# Side-chain substitutions in a minibinder against RluA

The target was the dual-specificity RNA pseudouridine synthase RluA from Litorimonas, possibly a single domain of it: MYSLPVYDRPFSYTPPQTPLIIIAENESYILVDKPAGLLSVPGKTEPDCMESRVKDYCSDALTIHRLDMATSGLMIFAKTKAAQRHLGLQFEKRQLKKTYLADITGLPSEPSGRVNLPIWTDWPNRPRQMIDFDKGRRAVTDWTVIQADITRHKARISLHPITGRSHQLRLHMACLGHAILGDRLYASDTVYNQSHRLNLHAHALSFREPDGGAWVTYQADCPF

The starting design was a minibinder of 64 residues: LKDFKIKKYLNEDEFHEFVLFVMKYNKENGWNEKDSDSEEYKKAYRKRGKELLVEFVELLKKLR

Backbone model:
Amino acid sequence: MYSLPVYDRPFSYTPPQTPLIIIAENESYILVDKPAGLLSVPGKTEPDCMESRVKDYCSDALTIHRLDMATSGLMIFAKTKAAQRHLGLQFEKRQLKKTYLADITGLPSEPSGRVNLPIWTDWPNRPRQMIDFDKGRRAVTDWTVIQADITRHKARISLHPITGRSHQLRLHMACLGHAILGDRLYASDTVYNQSHRLNLHAHALSFREPDGGAWVTYQADCPF
Amino acid sequence: LKDFKIKKYLNEDEFHEFVLFVMKYNKENGWNEKDSDSEEYKKAYRKRGKELLVEFVELLKKLR
């Protein structure tokens, strides 16, 4: 076995029924705090998602990017097509800054590091991703230890994805042997069962405002 | 290599060691500083990834 194990865990979509949390809003965008367990966009048979809830609040809202269903934290929606184009370009060209917080199994031997490993979809086991040096796209993640818990053999880290590949942070940390607690796809049973959720949160987002181009930073408090 | 996917050559512990091996190489050889989606970069990265796997597998054989 040359990659992470493939787990067969039953799944049923039971999204949280929590109120919509708006972090910031203006004429160009709405910034929300997505709860863990809620899809970003509609599934084939699952209409309840962050997109639909935001559109119930503001019918003109336009989706720009996604978080994994299991990931909580900041998502930004545009209120105009011009704002969608402006913000969308920043995601596409990696001109914005994302900071995630995570709890991982184990204690890294270094205080920080960079994972640069190419990612491709594991099509037989989708939506699972894998490291693939043949077909994989460049994927780069910076990590820093914030706090080590020696007694519980776990750590709090910050994560800065330089690229935005599917499951990138989850897969990269799992490849280091430091899987994120509660990860349904990439963690062993022991690590998976250490949390009731994926301990990954989109904590901070910095970008250029569509109107005027000012550099702004927003935060959402980490719920774990 | 008939099947380039590294999962055929390494157990889980060896896979984690290979990841550390690649990360060290990337840091020491400037692969972390380039931000490129060019086809030239992709070809070079794939070629070097294959070469690193071969080197790592040969190292494992020497230890056994």

The site combined a nonpolar surface, including target Val115, Leu117, Phe133, Cys175 and Leu176, with polar and charged residues such as Asn116, Asp134 and Arg138. The binder's second helix lay along the nonpolar surface, its following loop and third helix met the polar groups, and its first helix reached target Phe133 and the target's amino terminus.

All structures and binding effects described here were computed, not measured. Each mutant was compared with the best design then available, called the parent sequence, and every substitution refers to the binder.

1. N11L replaced a binder loop asparagine that only grazed target Met1. The mutant was predicted to perform worse than the parent sequence and was set aside. Leu11 made no lasting contact, and binder His16 lost its packing against target Gly177. A nonpolar side chain may have suited this loop poorly with no partner to bury it.

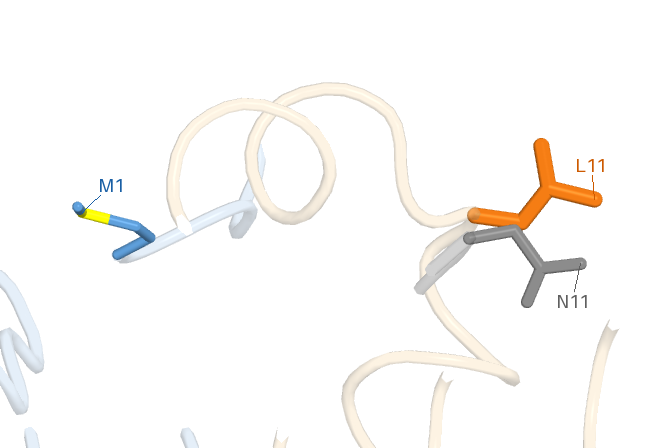
N11L near target Met1, with the old side chain in gray, the new one in orange and the target in blue. Only one of the repeated predictions is pictured each time, with dashes for its possible hydrogen bonds; a bond that most other predictions lack is treated as absent in the text.

2. V19P changed a second-helix valine that rested against target Leu117 and Cys175. The modelled grip loosened greatly, and valine was retained. No reliable binding arrangement emerged. Proline lacks the amide hydrogen needed within a helix, so it probably distorted this part of the binding face.

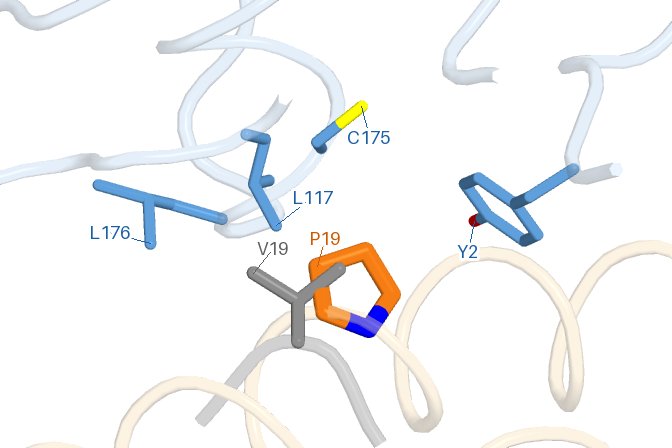
V19P with target Tyr2, Leu117, Cys175 and Leu176.

3. K8G/F18V altered a first-helix lysine with no persistent target contact and a second-helix phenylalanine lying against target Phe133. This mutant was expected to bind far more weakly than the parent sequence and was discarded. Its position on the target was uncertain. Glycine may have destabilized the helix, or valine may have sacrificed aromatic packing, but the effects could not be separated.

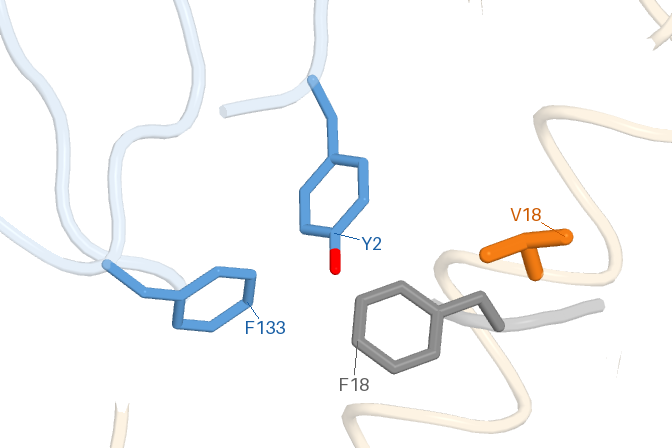
F18V with target Tyr2 and Phe133.

4. F4L/N26S replaced the first-helix ring touching target Phe133 and Asp134, along with a second-helix asparagine hydrogen-bonded to the backbone of target Asn116. Following these substitutions, predicted binding was weaker, and neither was kept. Neither new residue held a steady contact, and binder Asn32 lost its hydrogen bond to target Asn116. The smaller side chains may have left gaps, although either substitution could have been responsible.

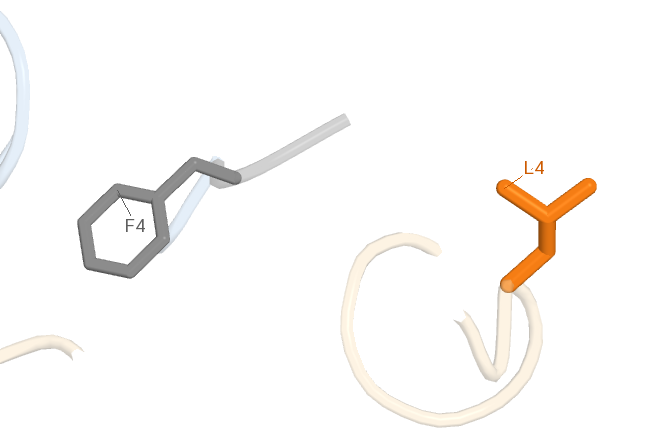
F4L, with the old binder superimposed on the new pose and no target residue near enough to draw.

5. F15V/F18V removed two rings from the second helix. Binder Phe15 had contacted target Tyr2, Ser3, Leu4 and Cys175, while binder Phe18 met target Phe133. The pair was computed to be highly detrimental to binding and was rejected. No dependable complex was obtained. Valine is short and favors helices poorly, so both packing and helix stability may have suffered.

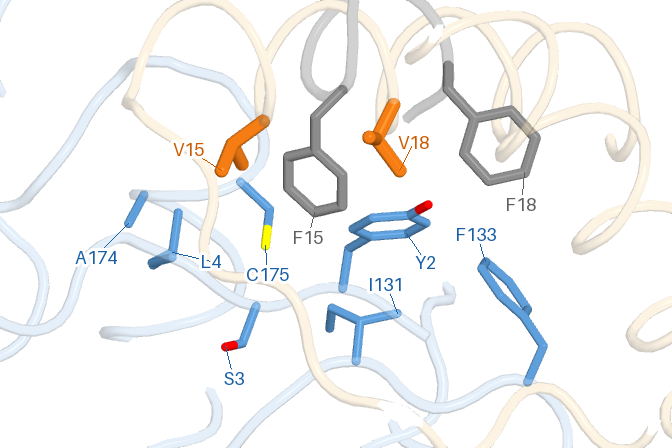
F15V/F18V with target residues including Tyr2, Leu4, Phe133 and Cys175.

6. M23D/Y45V changed a second-helix methionine touching target Val115 and Leu176, and a third-helix tyrosine that hydrogen-bonded to target Asn116 and lay against Pro118. Set against the parent sequence, the mutant showed far inferior predicted binding and was dropped. It could not be placed reliably. Both new side chains are short and poor helix formers, so either might explain the result.

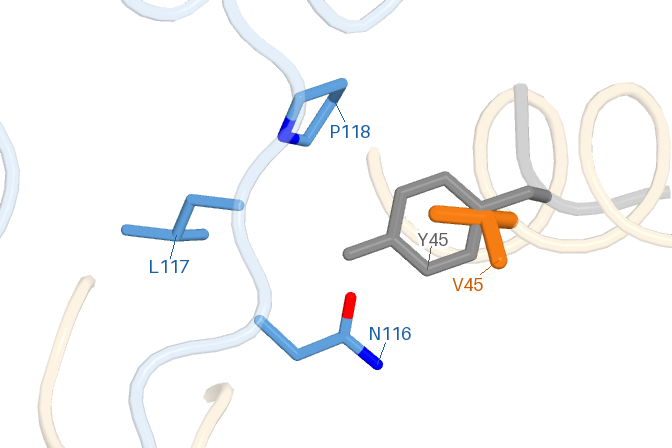
Y45V with target Asn116, Leu117 and Pro118.

7. K42Q replaced a third-helix lysine that had no stable target contact. The mutant was predicted to perform better and became the parent sequence. Gln42 packed against target Arg138 and hydrogen-bonded to its backbone. Binder Asp37 gained a salt bridge to the same arginine, and binder Arg46 added contacts with target Lys135 and Gly136. A neutral amide probably approached this positively charged segment more easily than lysine could.

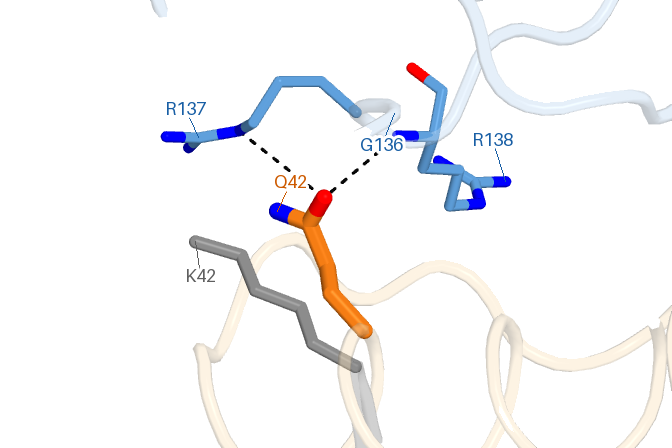
K42Q with target Gly136, Arg137 and Arg138.

8. F15R exchanged the ring that now contacted target Tyr2, Leu4 and Cys175 for arginine. The computed grip loosened sharply, so phenylalanine stayed. Arg15 touched only target Tyr2, and binder His16, Asn32 and Arg46 each lost an interaction. This largely nonpolar patch apparently suited an aromatic ring better than a charge that needs water around it.

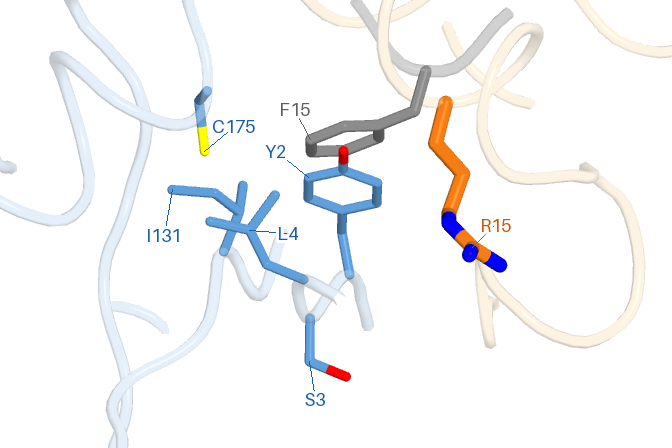
F15R with target Tyr2, Ser3, Leu4, Ile131 and Cys175.

9. N32W altered a loop asparagine that hydrogen-bonded to target Asn116 and met target Arg114 through packing and a backbone hydrogen bond. Much weaker binding was expected than for the parent sequence, which was retained. Trp32 kept only the packing against Arg114. The bulky indole probably could not reproduce the fit of a small polar group beside target Asn116.

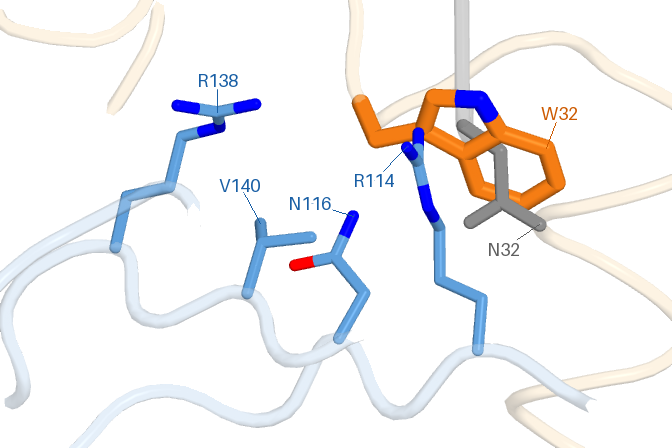
N32W with target Arg114, Asn116, Arg138 and Val140.

10. Y45L/R46Y changed neighbors in the third helix. Binder Tyr45 had contacted target Asn116 and Pro118, while binder Arg46 lay along target Phe133 to Gly136, hydrogen-bonding to the backbone. After the exchange, modelled binding was far weaker, and the pair was discarded. No trustworthy pose was found. Leucine has no hydroxyl and tyrosine cannot mimic a guanidinium group, so hydrogen bonding may have suffered at either position.

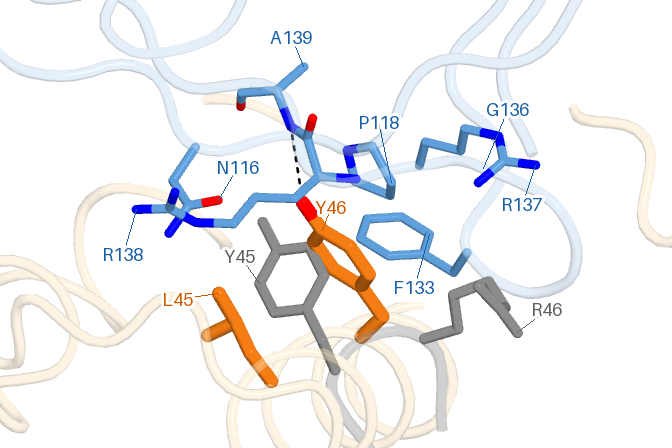
Y45L/R46Y with target residues including Asn116, Pro118, Phe133 and Gly136.

11. L10V/Y45L shortened a loop leucine touching target Tyr2 and again replaced the tyrosine bonded to the backbone of target Asn116. The combination was predicted to be very detrimental and was not kept. Val10 made no steady contact, and Leu45 touched only target Pro118. Binder Gln42 and Arg46 also lost hydrogen bonds to the target backbone. Tyrosine may have helped seat the third helix, although its contribution was not isolated.

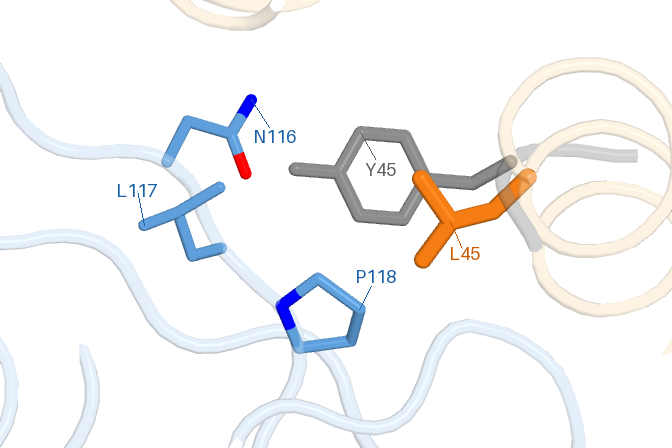
Y45L with target Asn116, Leu117 and Pro118.

12. M23E placed glutamate where methionine had rested against target Val115 and Leu176. Its computed binding proved superior, and the mutant became the parent sequence. Glu23 packed against target Arg114, and binder His16 and Val19 gained contact with target Leu176, although binder Trp31 lost a backbone hydrogen bond. A long acidic side chain plausibly suited the nearby arginine, though no salt bridge was seen. The shorter aspartate of mutant 6 had been tested only alongside Y45V.

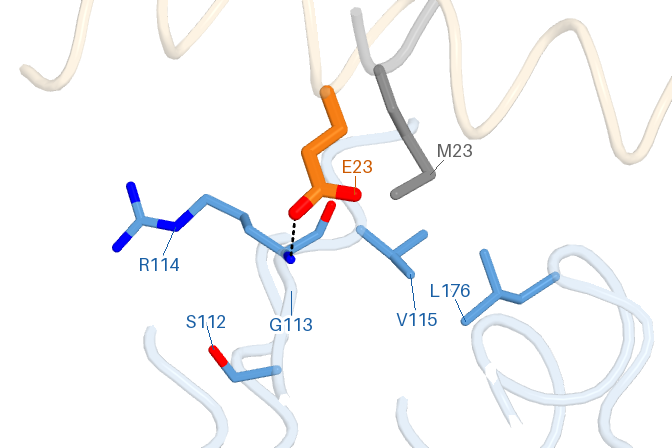
M23E with target Ser112, Gly113, Arg114, Val115 and Leu176.

13. K5L replaced a first-helix lysine that merely brushed target Met1. The mutant was predicted to perform about on par with the parent sequence, which stayed unchanged. Leu5 found no lasting partner, while binder Phe15 gained contact with target Ile131. Position 5 appeared to contribute little with either side chain.

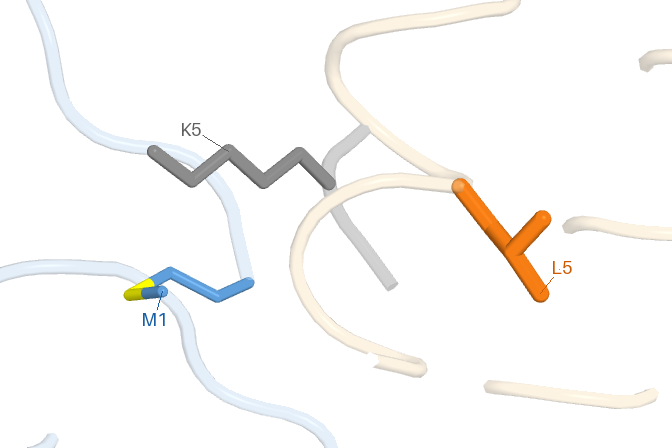
K5L with target Met1.

14. F4Y/L10V altered binder Phe4, by now only skimming target Met1, and binder Leu10, which no longer had a steady contact. The modelled grip tightened, and both substitutions entered the parent sequence. Tyr4 packed against target Met1, their backbones formed a hydrogen bond, and binder Phe15 reached target Ile131. Val10 remained unengaged, making tyrosine the more plausible contributor, though neither substitution was tested alone.

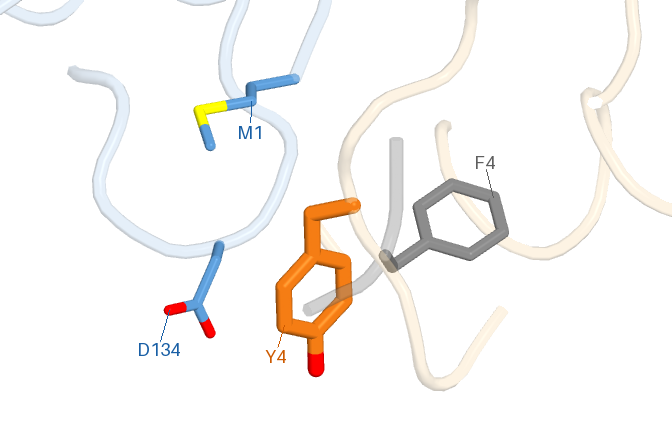
F4Y with target Met1 and Asp134.

15. N32W/R46W replaced the loop asparagine bonded to target Arg114 and Asn116, and the arginine bonded to the backbone of target Asp134 and Gly136. The mutant was expected to bind far more weakly and was rejected. Trp32 met target Gly113 and Arg114, and Trp46 met target Pro118, Phe133, Arg137 and Arg138. However, these positions lost their hydrogen bonds to Asn116, Asp134 and Gly136, and binder Gln42 and Tyr45 lost bonds too. Added bulk apparently could not replace directional polar contacts.

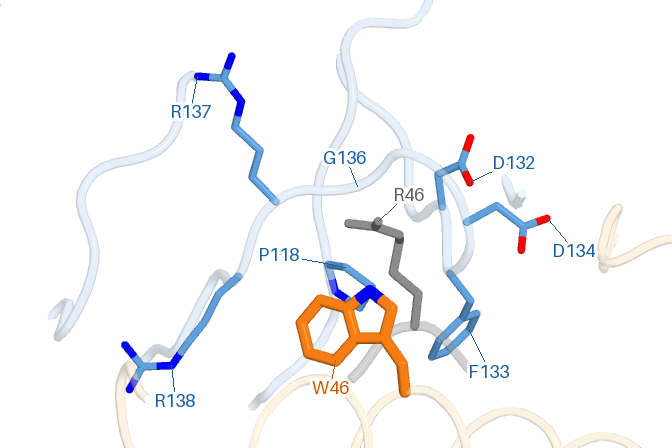
R46W with target residues including Pro118, Phe133, Asp134, Arg137 and Arg138.

16. N26G/N32D changed binder Asn26, now scarcely touching target Asn116, and binder Asn32, still bonded to target Arg114 and Asn116. Following these substitutions, predicted binding was stronger, and the mutant became the parent sequence. Gly26 made no persistent contact. Asp32 left Arg114 but kept the Asn116 hydrogen bond and formed a salt bridge with target Arg138. Adding negative charge at similar size probably helped, although glycine may also have contributed.

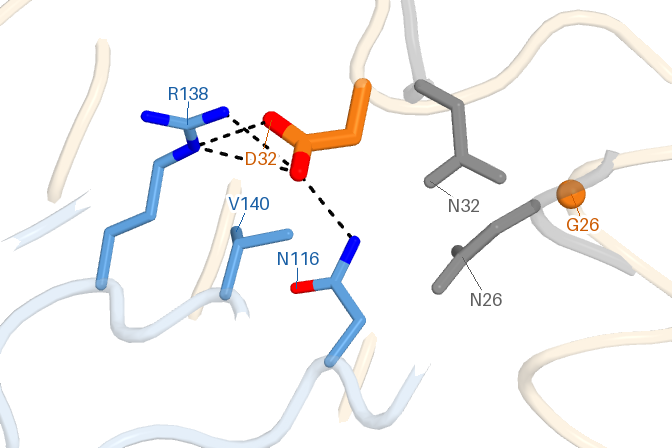
N26G/N32D with target Asn116, Arg138 and Val140, the old binder being superimposed on the new pose.

17. V19I/Q42L enlarged the valine nestled among target Val115, Leu117, Cys175 and Leu176, and replaced the glutamine that touched target Arg137 and bonded to the Arg138 backbone. Against the parent sequence, computed binding was far inferior, and the pair was dropped. No reliable complex was available to explain this. Isoleucine may have crowded a close fit, or the loss of the glutamine amide may have been costly.

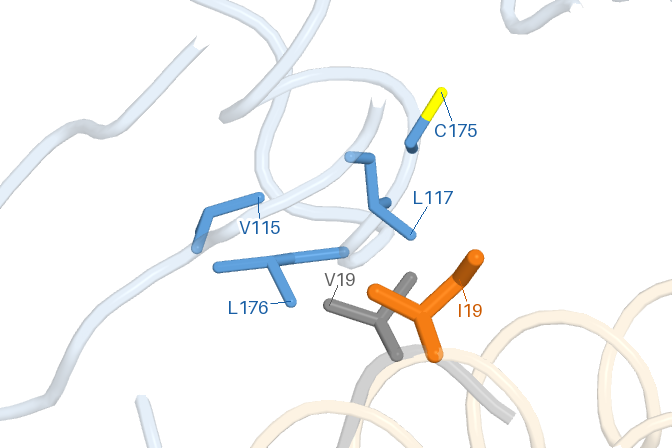
V19I with target Val115, Leu117, Cys175 and Leu176.

The best design overall was mutant 16, carrying F4Y/L10V/M23E/N26G/N32D/K42Q. It was predicted to bind far better than the starting design, and its interface was modelled with confidence.

Its sequence was: LKDYKIKKYVNEDEFHEFVLFVEKYGKENGWDEKDSDSEEYQKAYRKRGKELLVEFVELLKKLR

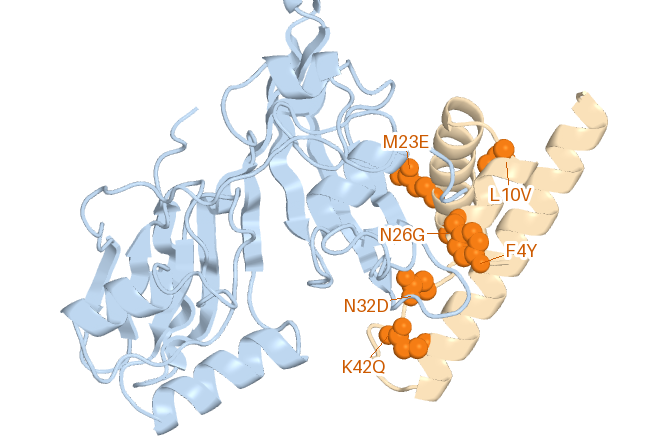
The final complex, with the target in pale blue, the binder in pale orange and side chains that differ from the start as orange spheres.

Against this target, the predictions favored a nonpolar center bordered by polar contacts. In the center, binder Phe15 met target Leu117, Ile131 and Cys175, binder Phe18 met target Phe133, and the compact binder Val19 fitted beside target Leu117 and Leu176. Around it, they favored acidic residues at binder positions 23 and 32 and a neutral amide at 42, facing target Arg114 and Arg138. Binder Tyr45 and Arg46 supplied both packing and hydrogen bonds to the target backbone, while binder Tyr4 touched the target's amino terminus. Binder Asp35, Asp37, Glu39 and Lys50 formed further salt bridges but were never varied.

The predictions disfavored arginine at binder position 15, proline at 19, tryptophan at 32 and, less severely, leucine at 11. They also disfavored shrinking the rings at 18 and 45 or replacing Gln42 and Arg46 with nonpolar or aromatic residues, although that evidence came only from paired substitutions.